The target was 8-oxo-dGTP diphosphatase from Sphingomonadales, an enzyme of a type that hydrolyses oxidised guanine nucleotides. The sequence shown may be one domain of it.

Target sequence: MHGDFLQKNPTNRIVVAAALMSPTGKVLLQRCPSGHPHAGLWEFPGGKVEKDETLETALIRELWEELGITIAARDLEPLVFSSDRDQRTSERSPYVILLYTCRFWDGEPRPLEGQEIAWFDRSTMDSLAMPPLDIPLAHKLNETR

Its site consisted mostly of loops, with short stretches of helix and strand, and the binder facing it was an antibody Fv.

Starting design: VH: QVQLQESGPGLVKPSETLSLTCTVSGFSLTDAIVHWVRQAPGKGLEWLGVISYTGNTEYNTPFTSRLTISVDTSKNQFSLKLSSVTAADTAVYYCARRKDPTLKHWGQGTLVTVSS VL: EIVLTQSPDFQSVTPKEKVTITCRASQSVLKELHWYQQKPDQSPKLLIKHASILMSGIPSRFSGSGSGTDFTLTINSLEAEDAATYYCQQSYSNPLTFGQGTKLEIK

A model of the two together, with the target as the first chain:
Amino acid sequence: MHGDFLQKNPTNRIVVAAALMSPTGKVLLQRCPSGHPHAGLWEFPGGKVEKDETLETALIRELWEELGITIAARDLEPLVFSSDRDQRTSERSPYVILLYTCRFWDGEPRPLEGQEIAWFDRSTMDSLAMPPLDIPLAHKLNETR
Amino acid sequence: QVQLQESGPGLVKPSETLSLTCTVSGFSLTDAIVHWVRQAPGKGLEWLGVISYTGNTEYNTPFTSRLTISVDTSKNQFSLKLSSVTAADTAVYYCARRKDPTLKHWGQGTLVTVSS
Amino acid sequence: EIVLTQSPDFQSVTPKEKVTITCRASQSVLKELHWYQQKPDQSPKLLIKHASILMSGIPSRFSGSGSGTDFTLTINSLEAEDAATYYCQQSYSNPLTFGQGTKLEIK
């Protein structure tokens, strides 16, 4: 029985993302320009965890690169994760997105990578066009209102 | 240069509301995370709460029912209101700017005495 | 909430001597422990951030060490102007908390 003894599952790719929250409960989302894999879809800002990074270090770096804001690790609160569940059709590694909430940061968010950014009421996020893995994250965030 | 200055009445009657203002200058308001800390005469420092420039707040648990911290960006002002005061609320009140999650810049403080 | 306990509460010291003040946290704060100096009728002044990083403009006779639950502020050769009350403060979690303070006086 080939493969029963060996684990041949792909290694999960870890993505970290942030729900930057306003005092009125709005959340900052970003949308990639045309030509990107998720063009036109609203997603939580964040990115892949790189070699030798902690989850928090990766998210702090990504938010600085994408939005120009400075985050302290203590202001990141874990909320929920979303993961690929269907691997039948692809050899790419499945993704897990770990969503943190964040209510405090230094600086004003600016779209530094050609993306569009906007603030959305949490109650309206279910009507946004979002990547499949972001949808459960937005749903969970809406439940914490 | 970075400056924070507390202002407000020095005397407040029991059961009334203590109101203070922290006026800030010398730094970008988008870098403004401001904490309120108080110190009763001869006593240690007590954290009251924090506000970001965007208006997000968090309060120390004993004060959640009485404390309101707010920001008026048009005036570069942060405000504190503490309702239903007693003699135990007599203290020097400080506003302090957070930087690198430390309280780097402090106002001079203002004494508020609660007395009938 | 995280309780910070300083030792000693009070110390009378001779100029030029070494002074050690300790701060013990009720749970680990990693390196998120900071030291402040407060002179009479003045606001607190940040001396040391993140346990051991000396702030710009603070004399090199001040140093800090520790991580987790046990932290130390050291003044290697005490000067007269160092007479003050010293506070530790943790920023690991809200509510932010301060130690009860250590008052240093010069003999």

Antibody residues carry HC (heavy chain) or LC (light chain), and residues without a prefix belong to the target. Numbering runs sequentially along each chain and follows no antibody scheme.

The site had an aromatic pair, F104 and W105, within a loop running through R103, D106, G107 and E108. Nearby lay the M21 to P23 segment and a charged patch formed by R74 and D75. All structures and binding effects described here were computed, and none was measured.

## Mutant 1: HC G55->I

HC G55, in CDR-H2, only grazed P23. Replacing it with isoleucine was predicted to weaken binding, so the starting design remained the running best. The mutant could not be placed reliably on the target. The loop may have needed glycine's backbone freedom, or lacked room for a branched side chain.

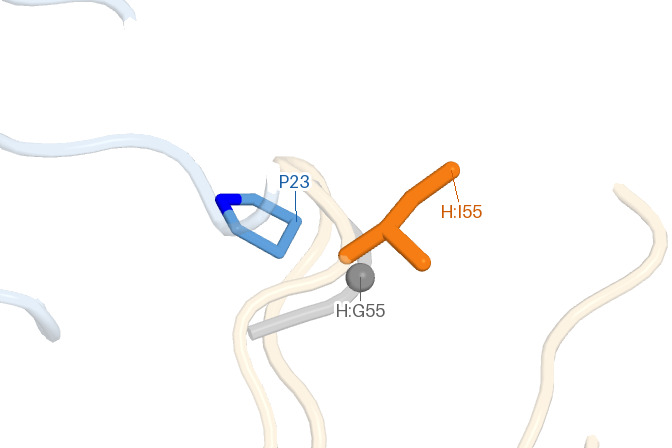
HC G55->I beside target P23, with old side chains in gray, new ones in orange and target residues in blue in all close-ups. Here and below, any dashes link polar atoms that lie close in one sampled model; the text follows the consensus of the predictions, so the two can differ.

## Mutant 2: HC N56->L

HC N56, in CDR-H2, hydrogen-bonded to the backbones of M21 and R103 and lay against S22, P23, R103 and F104. With leucine there, the modelled interface deteriorated, and the mutation was dropped. No trustworthy pose emerged. Leucine is close to asparagine in size but lacks its amide, so losing those hydrogen bonds was the likely cost.

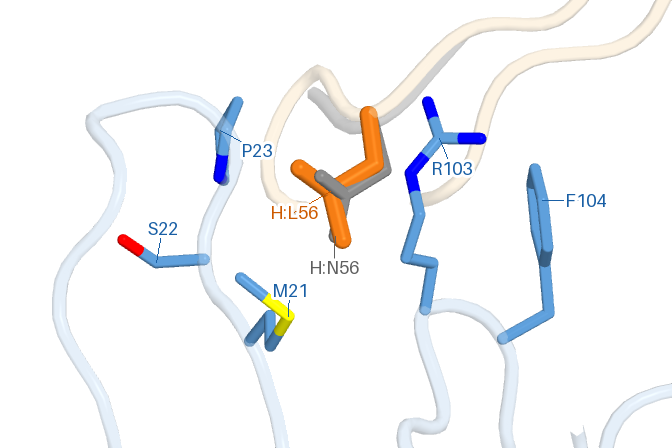
HC N56->L laid onto the earlier design's pose, with target M21, S22, P23, R103 and F104.

## Mutant 3: HC D31->G

HC D31, in CDR-H1, made only marginal contact with D106 and G107. Glycine improved the modelled interface greatly, and this mutant became the running best.

HC G31 took over from HC T30 in making a backbone-to-backbone hydrogen bond with G107. HC Y53 now rested on W105 and hydrogen-bonded to it, while HC E58 gained contact with F104. Removing a side chain, particularly an acidic one near D106 and E108, probably let the loops settle together more closely.

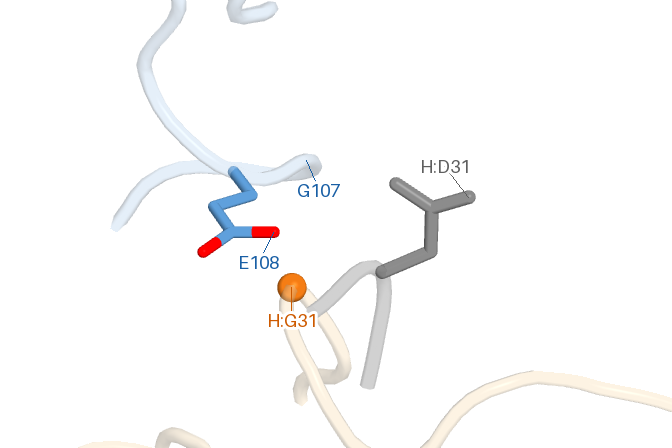
HC D31->G near target G107 and E108, with the old binder laid onto the new pose.

## Mutant 4: HC T54->Y and HC K99->H

HC T54, in CDR-H2, sat against P23, while HC K99, in CDR-H3, had no consistent target contact. The two mutations were predicted to weaken binding and were not kept.

HC Y54 lay on W105, and HC H99 found no steady partner. HC Y53 lost its hold on W105, and HC P101 left A72. The new tyrosine may have displaced its neighbour, although the effects of the two mutations were not separated.

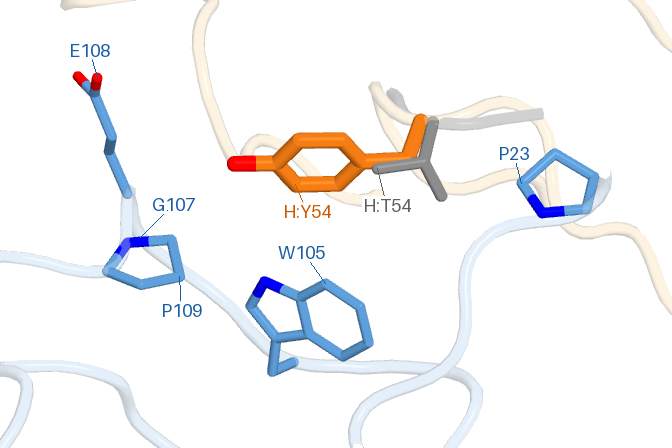
HC T54->Y with target P23, W105 and G107 to P109.

## Mutant 5: HC G55->I with HC G31 present

Isoleucine was also tried in the running best carrying HC G31, where HC G55 still just brushed P23. The modelled interface deteriorated sharply, and glycine stayed. Again there was no reliable pose to inspect, but a loss in both backgrounds suggested a local constraint on the shape of CDR-H2.

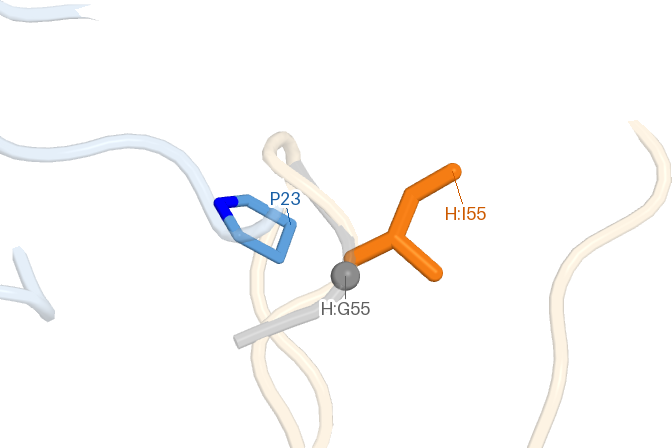
HC G55->I next to target P23.

## Mutant 6: HC S52->R and HC G55->Y

Within CDR-H2, HC S52 rested against F104 and HC G55 skimmed P23. This pair was predicted to weaken binding greatly, leaving the running best unchanged. The mutant's placement was uncertain. Two bulky side chains plausibly overcrowded a close-fitting loop, though either alone might have been responsible.

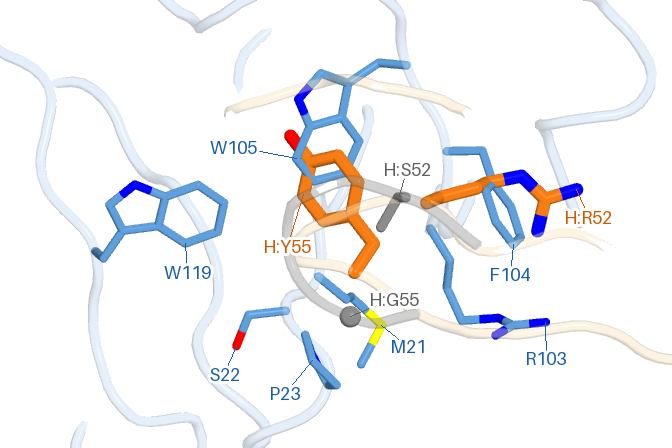
HC S52->R and HC G55->Y laid onto the earlier design's pose, with target M21 to P23, R103 to W105 and W119.

## Mutant 7: HC R98->E and HC P101->G

In CDR-H3, HC R98 formed salt bridges with D75 and D106 but sat near the like-charged R74, and HC P101 leaned on A72. The modelled interface improved, and both mutations entered the running best.

HC E98 formed a salt bridge with R74, despite lying near the acidic D75, and the HC G101 backbone hydrogen-bonded to R74. HC R97 and HC K99 both gained salt bridges with D106. The loop appeared to match the target's charges better, perhaps helped by glycine's flexibility, but neither mutation could be credited alone.

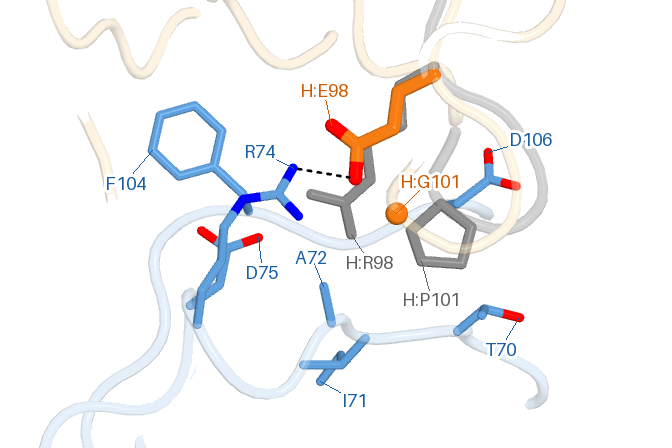
HC R98->E and HC P101->G among target residues including A72, R74, D75 and D106.

## Mutant 8: LC S91->E

LC S91, in CDR-L3, hydrogen-bonded to R74 through its backbone. Glutamate was predicted to weaken binding and was set aside.

LC E91 kept that bond and added a salt bridge to R74, so the contacts did not explain the result. Possibly, with HC E98 already paired to R74, another carboxylate cost more in crowding and lost hydration than it returned.

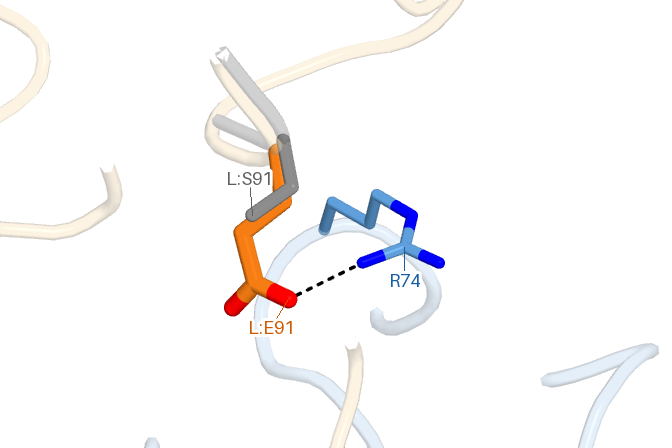
LC S91->E with target R74.

## Mutant 9: HC Y53->G

HC Y53, in CDR-H2, lay against W105 and G107, hydrogen-bonding to the former and to the backbone of the latter. Predicted binding was essentially unchanged by glycine, and the running best kept its tyrosine.

HC G53 made no lasting target contact. The tyrosine's interactions may therefore have been worth less than they appeared, or glycine may have compensated in a way the contacts did not reveal.

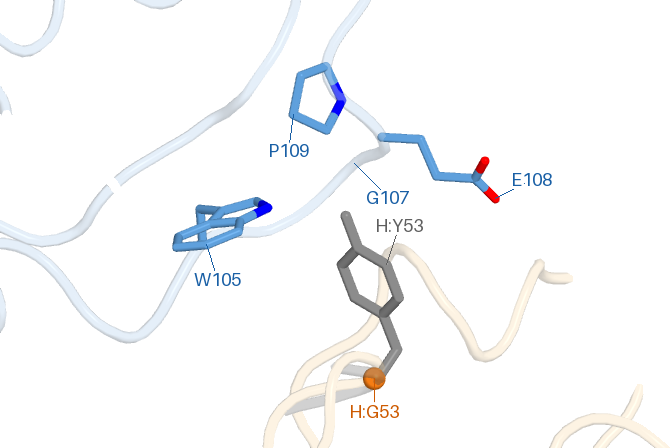
HC Y53->G with target W105 and G107 to P109.

## Mutant 10: HC G31->D and HC E98->R

These mutations restored two starting residues, replacing HC G31, whose backbone bonded to G107, and HC E98, which paired with R74 near D75. The modelled interface deteriorated severely, and neither was retained.

No dependable pose was obtained. The loss agreed with mutants 3 and 7 and may have reflected the return of like-charge neighbours, though each position's share was unknown.

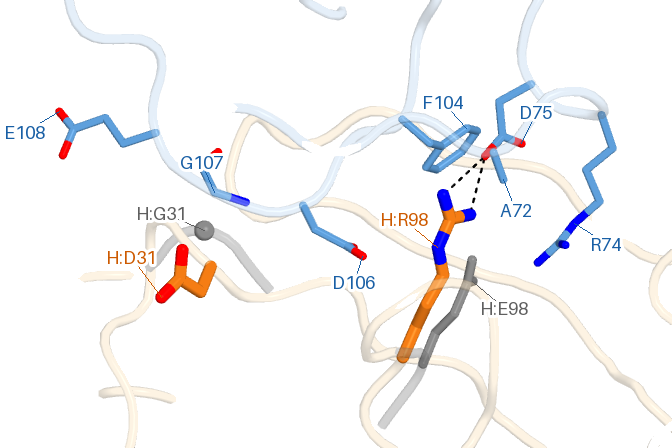
HC G31->D and HC E98->R with target residues including R74, D75 and D106 to E108.

## Mutant 11: HC I33->K

HC I33, in CDR-H1, nestled against F104 and W105. Lysine was predicted to weaken binding, so isoleucine stayed.

HC K33 still touched F104 and gained a salt bridge with D75, but it left W105 and came close to the positive R74. HC Y53 also lost its hydrogen bond to W105. A hydrophobic side chain seemed to suit this aromatic surface better than a charge caught between opposite partners.

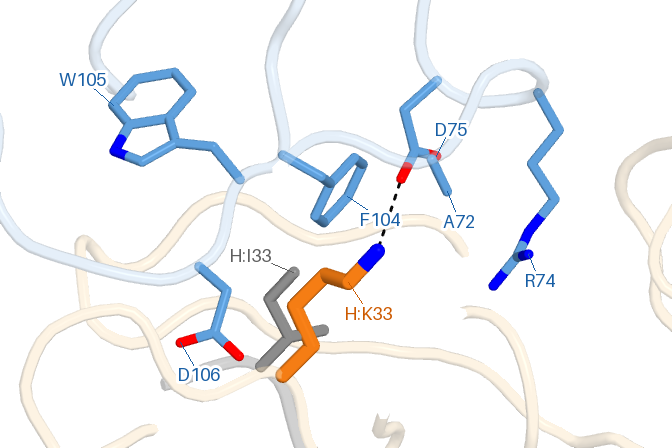
HC I33->K with target residues including R74, D75, F104 and W105.

## Mutant 12: HC G31->A

This mutation added just a methyl group to HC G31, the backbone partner of G107. A large deterioration of the modelled interface followed, and glycine was retained.

HC A31 preserved the hydrogen bond and pressed against G107. HC I33 gained contact with D106, while HC E58 lost contact with F104. These modest shifts hardly accounted for so large a loss. Since alanine and aspartate both fared far worse than glycine, space or backbone geometry probably mattered here beyond charge alone.

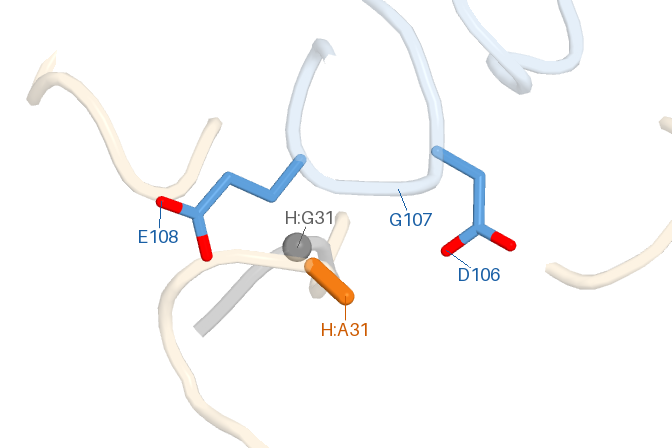
HC G31->A with target D106, G107 and E108.

## Mutant 13: HC E58->V and LC Y92->F

HC E58, in CDR-H2, formed a salt bridge with R103 and touched F104, while LC Y92, in CDR-L3, scarcely reached R74. The modelled interface held about level, and the pair was not adopted.

HC V58 maintained contact with F104, and LC F92 remained peripheral. R103 lost both the salt bridge and its hydrogen bond with the HC T57 backbone, suggesting that these links were dispensable or that the mutations offset their loss.

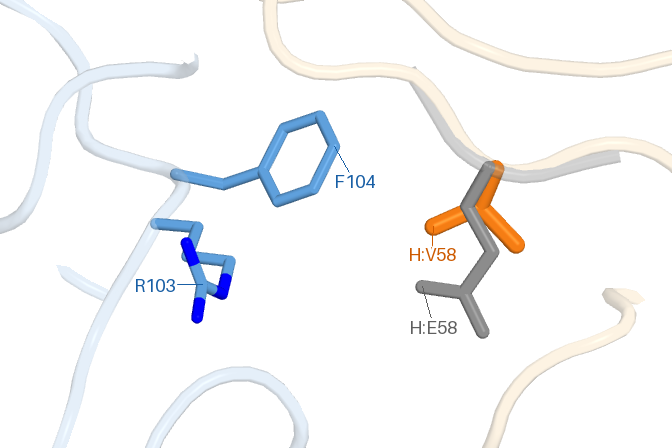
HC E58->V with target R103 and F104.

## Mutant 14: HC T54->M and LC S91->G

In the running best, HC T54 lightly brushed P23 and W105, and the LC S91 backbone bonded to R74. Together the mutations were predicted to strengthen binding, and both were carried forward.

HC M54 fitted against S22, P23, W105 and W119, while LC G91 preserved the bond to R74. Flexible methionine may have filled this largely nonpolar patch better than short threonine or rigid tyrosine, although a contribution from LC G91 could not be excluded.

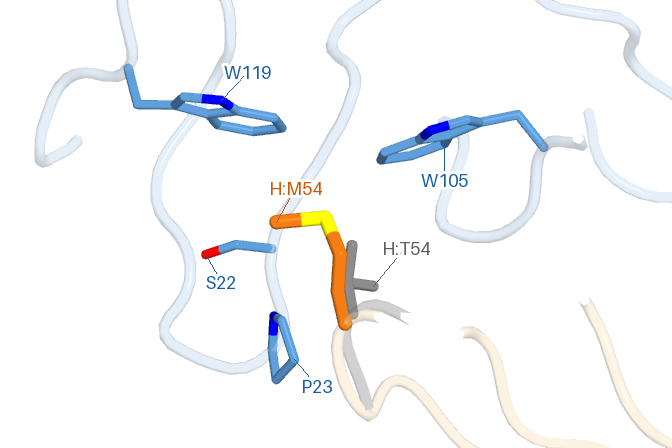
HC T54->M with target S22, P23, W105 and W119.

## The overall best and what the target favored

Mutant 14 was the best design overall, with a modelled interface far better than the starting one. It carried HC D31->G, HC T54->M, HC R98->E, HC P101->G and LC S91->G.

Final design: VH: QVQLQESGPGLVKPSETLSLTCTVSGFSLTGAIVHWVRQAPGKGLEWLGVISYMGNTEYNTPFTSRLTISVDTSKNQFSLKLSSVTAADTAVYYCAREKDGTLKHWGQGTLVTVSS VL: EIVLTQSPDFQSVTPKEKVTITCRASQSVLKELHWYQQKPDQSPKLLIKHASILMSGIPSRFSGSGSGTDFTLTINSLEAEDAATYYCQQGYSNPLTFGQGTKLEIK

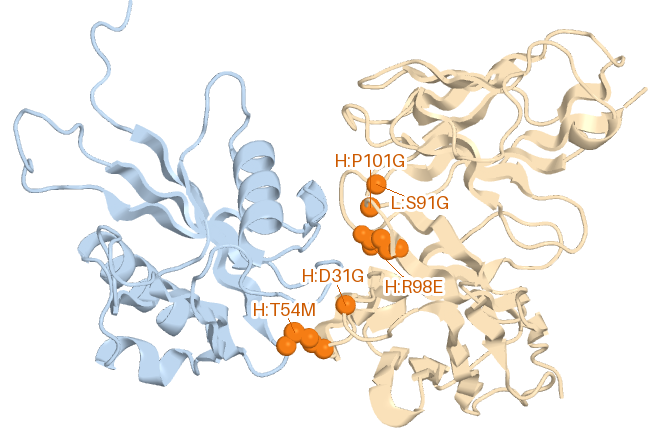
The whole final complex, with the target in pale blue, the binder in pale orange and side chains that differ from the start as orange spheres.

The predictions favored an interface carried mainly by the heavy chain. It had glycine at HC 31 against the G107 backbone, hydrophobic HC I33 and HC V50 at the aromatic pair, and the amide of HC N56 bonded to the target backbone. At the charged patch, acidic HC E98 and the backbones of HC G101 and LC G91 engaged R74, while basic HC R97 and HC K99 met D106. A flexible nonpolar side chain at HC 54 reached W105 and W119, though support for this choice, as for HC E98, HC G101 and LC G91, came only from paired mutations.

The predictions disfavored even a small side chain at HC 31, bulk at HC 55, leucine at HC 56, and added charge at HC 33 or LC 91, despite the salt bridges those charges formed. HC 53 and HC 58 appeared more tolerant of change than their contacts suggested.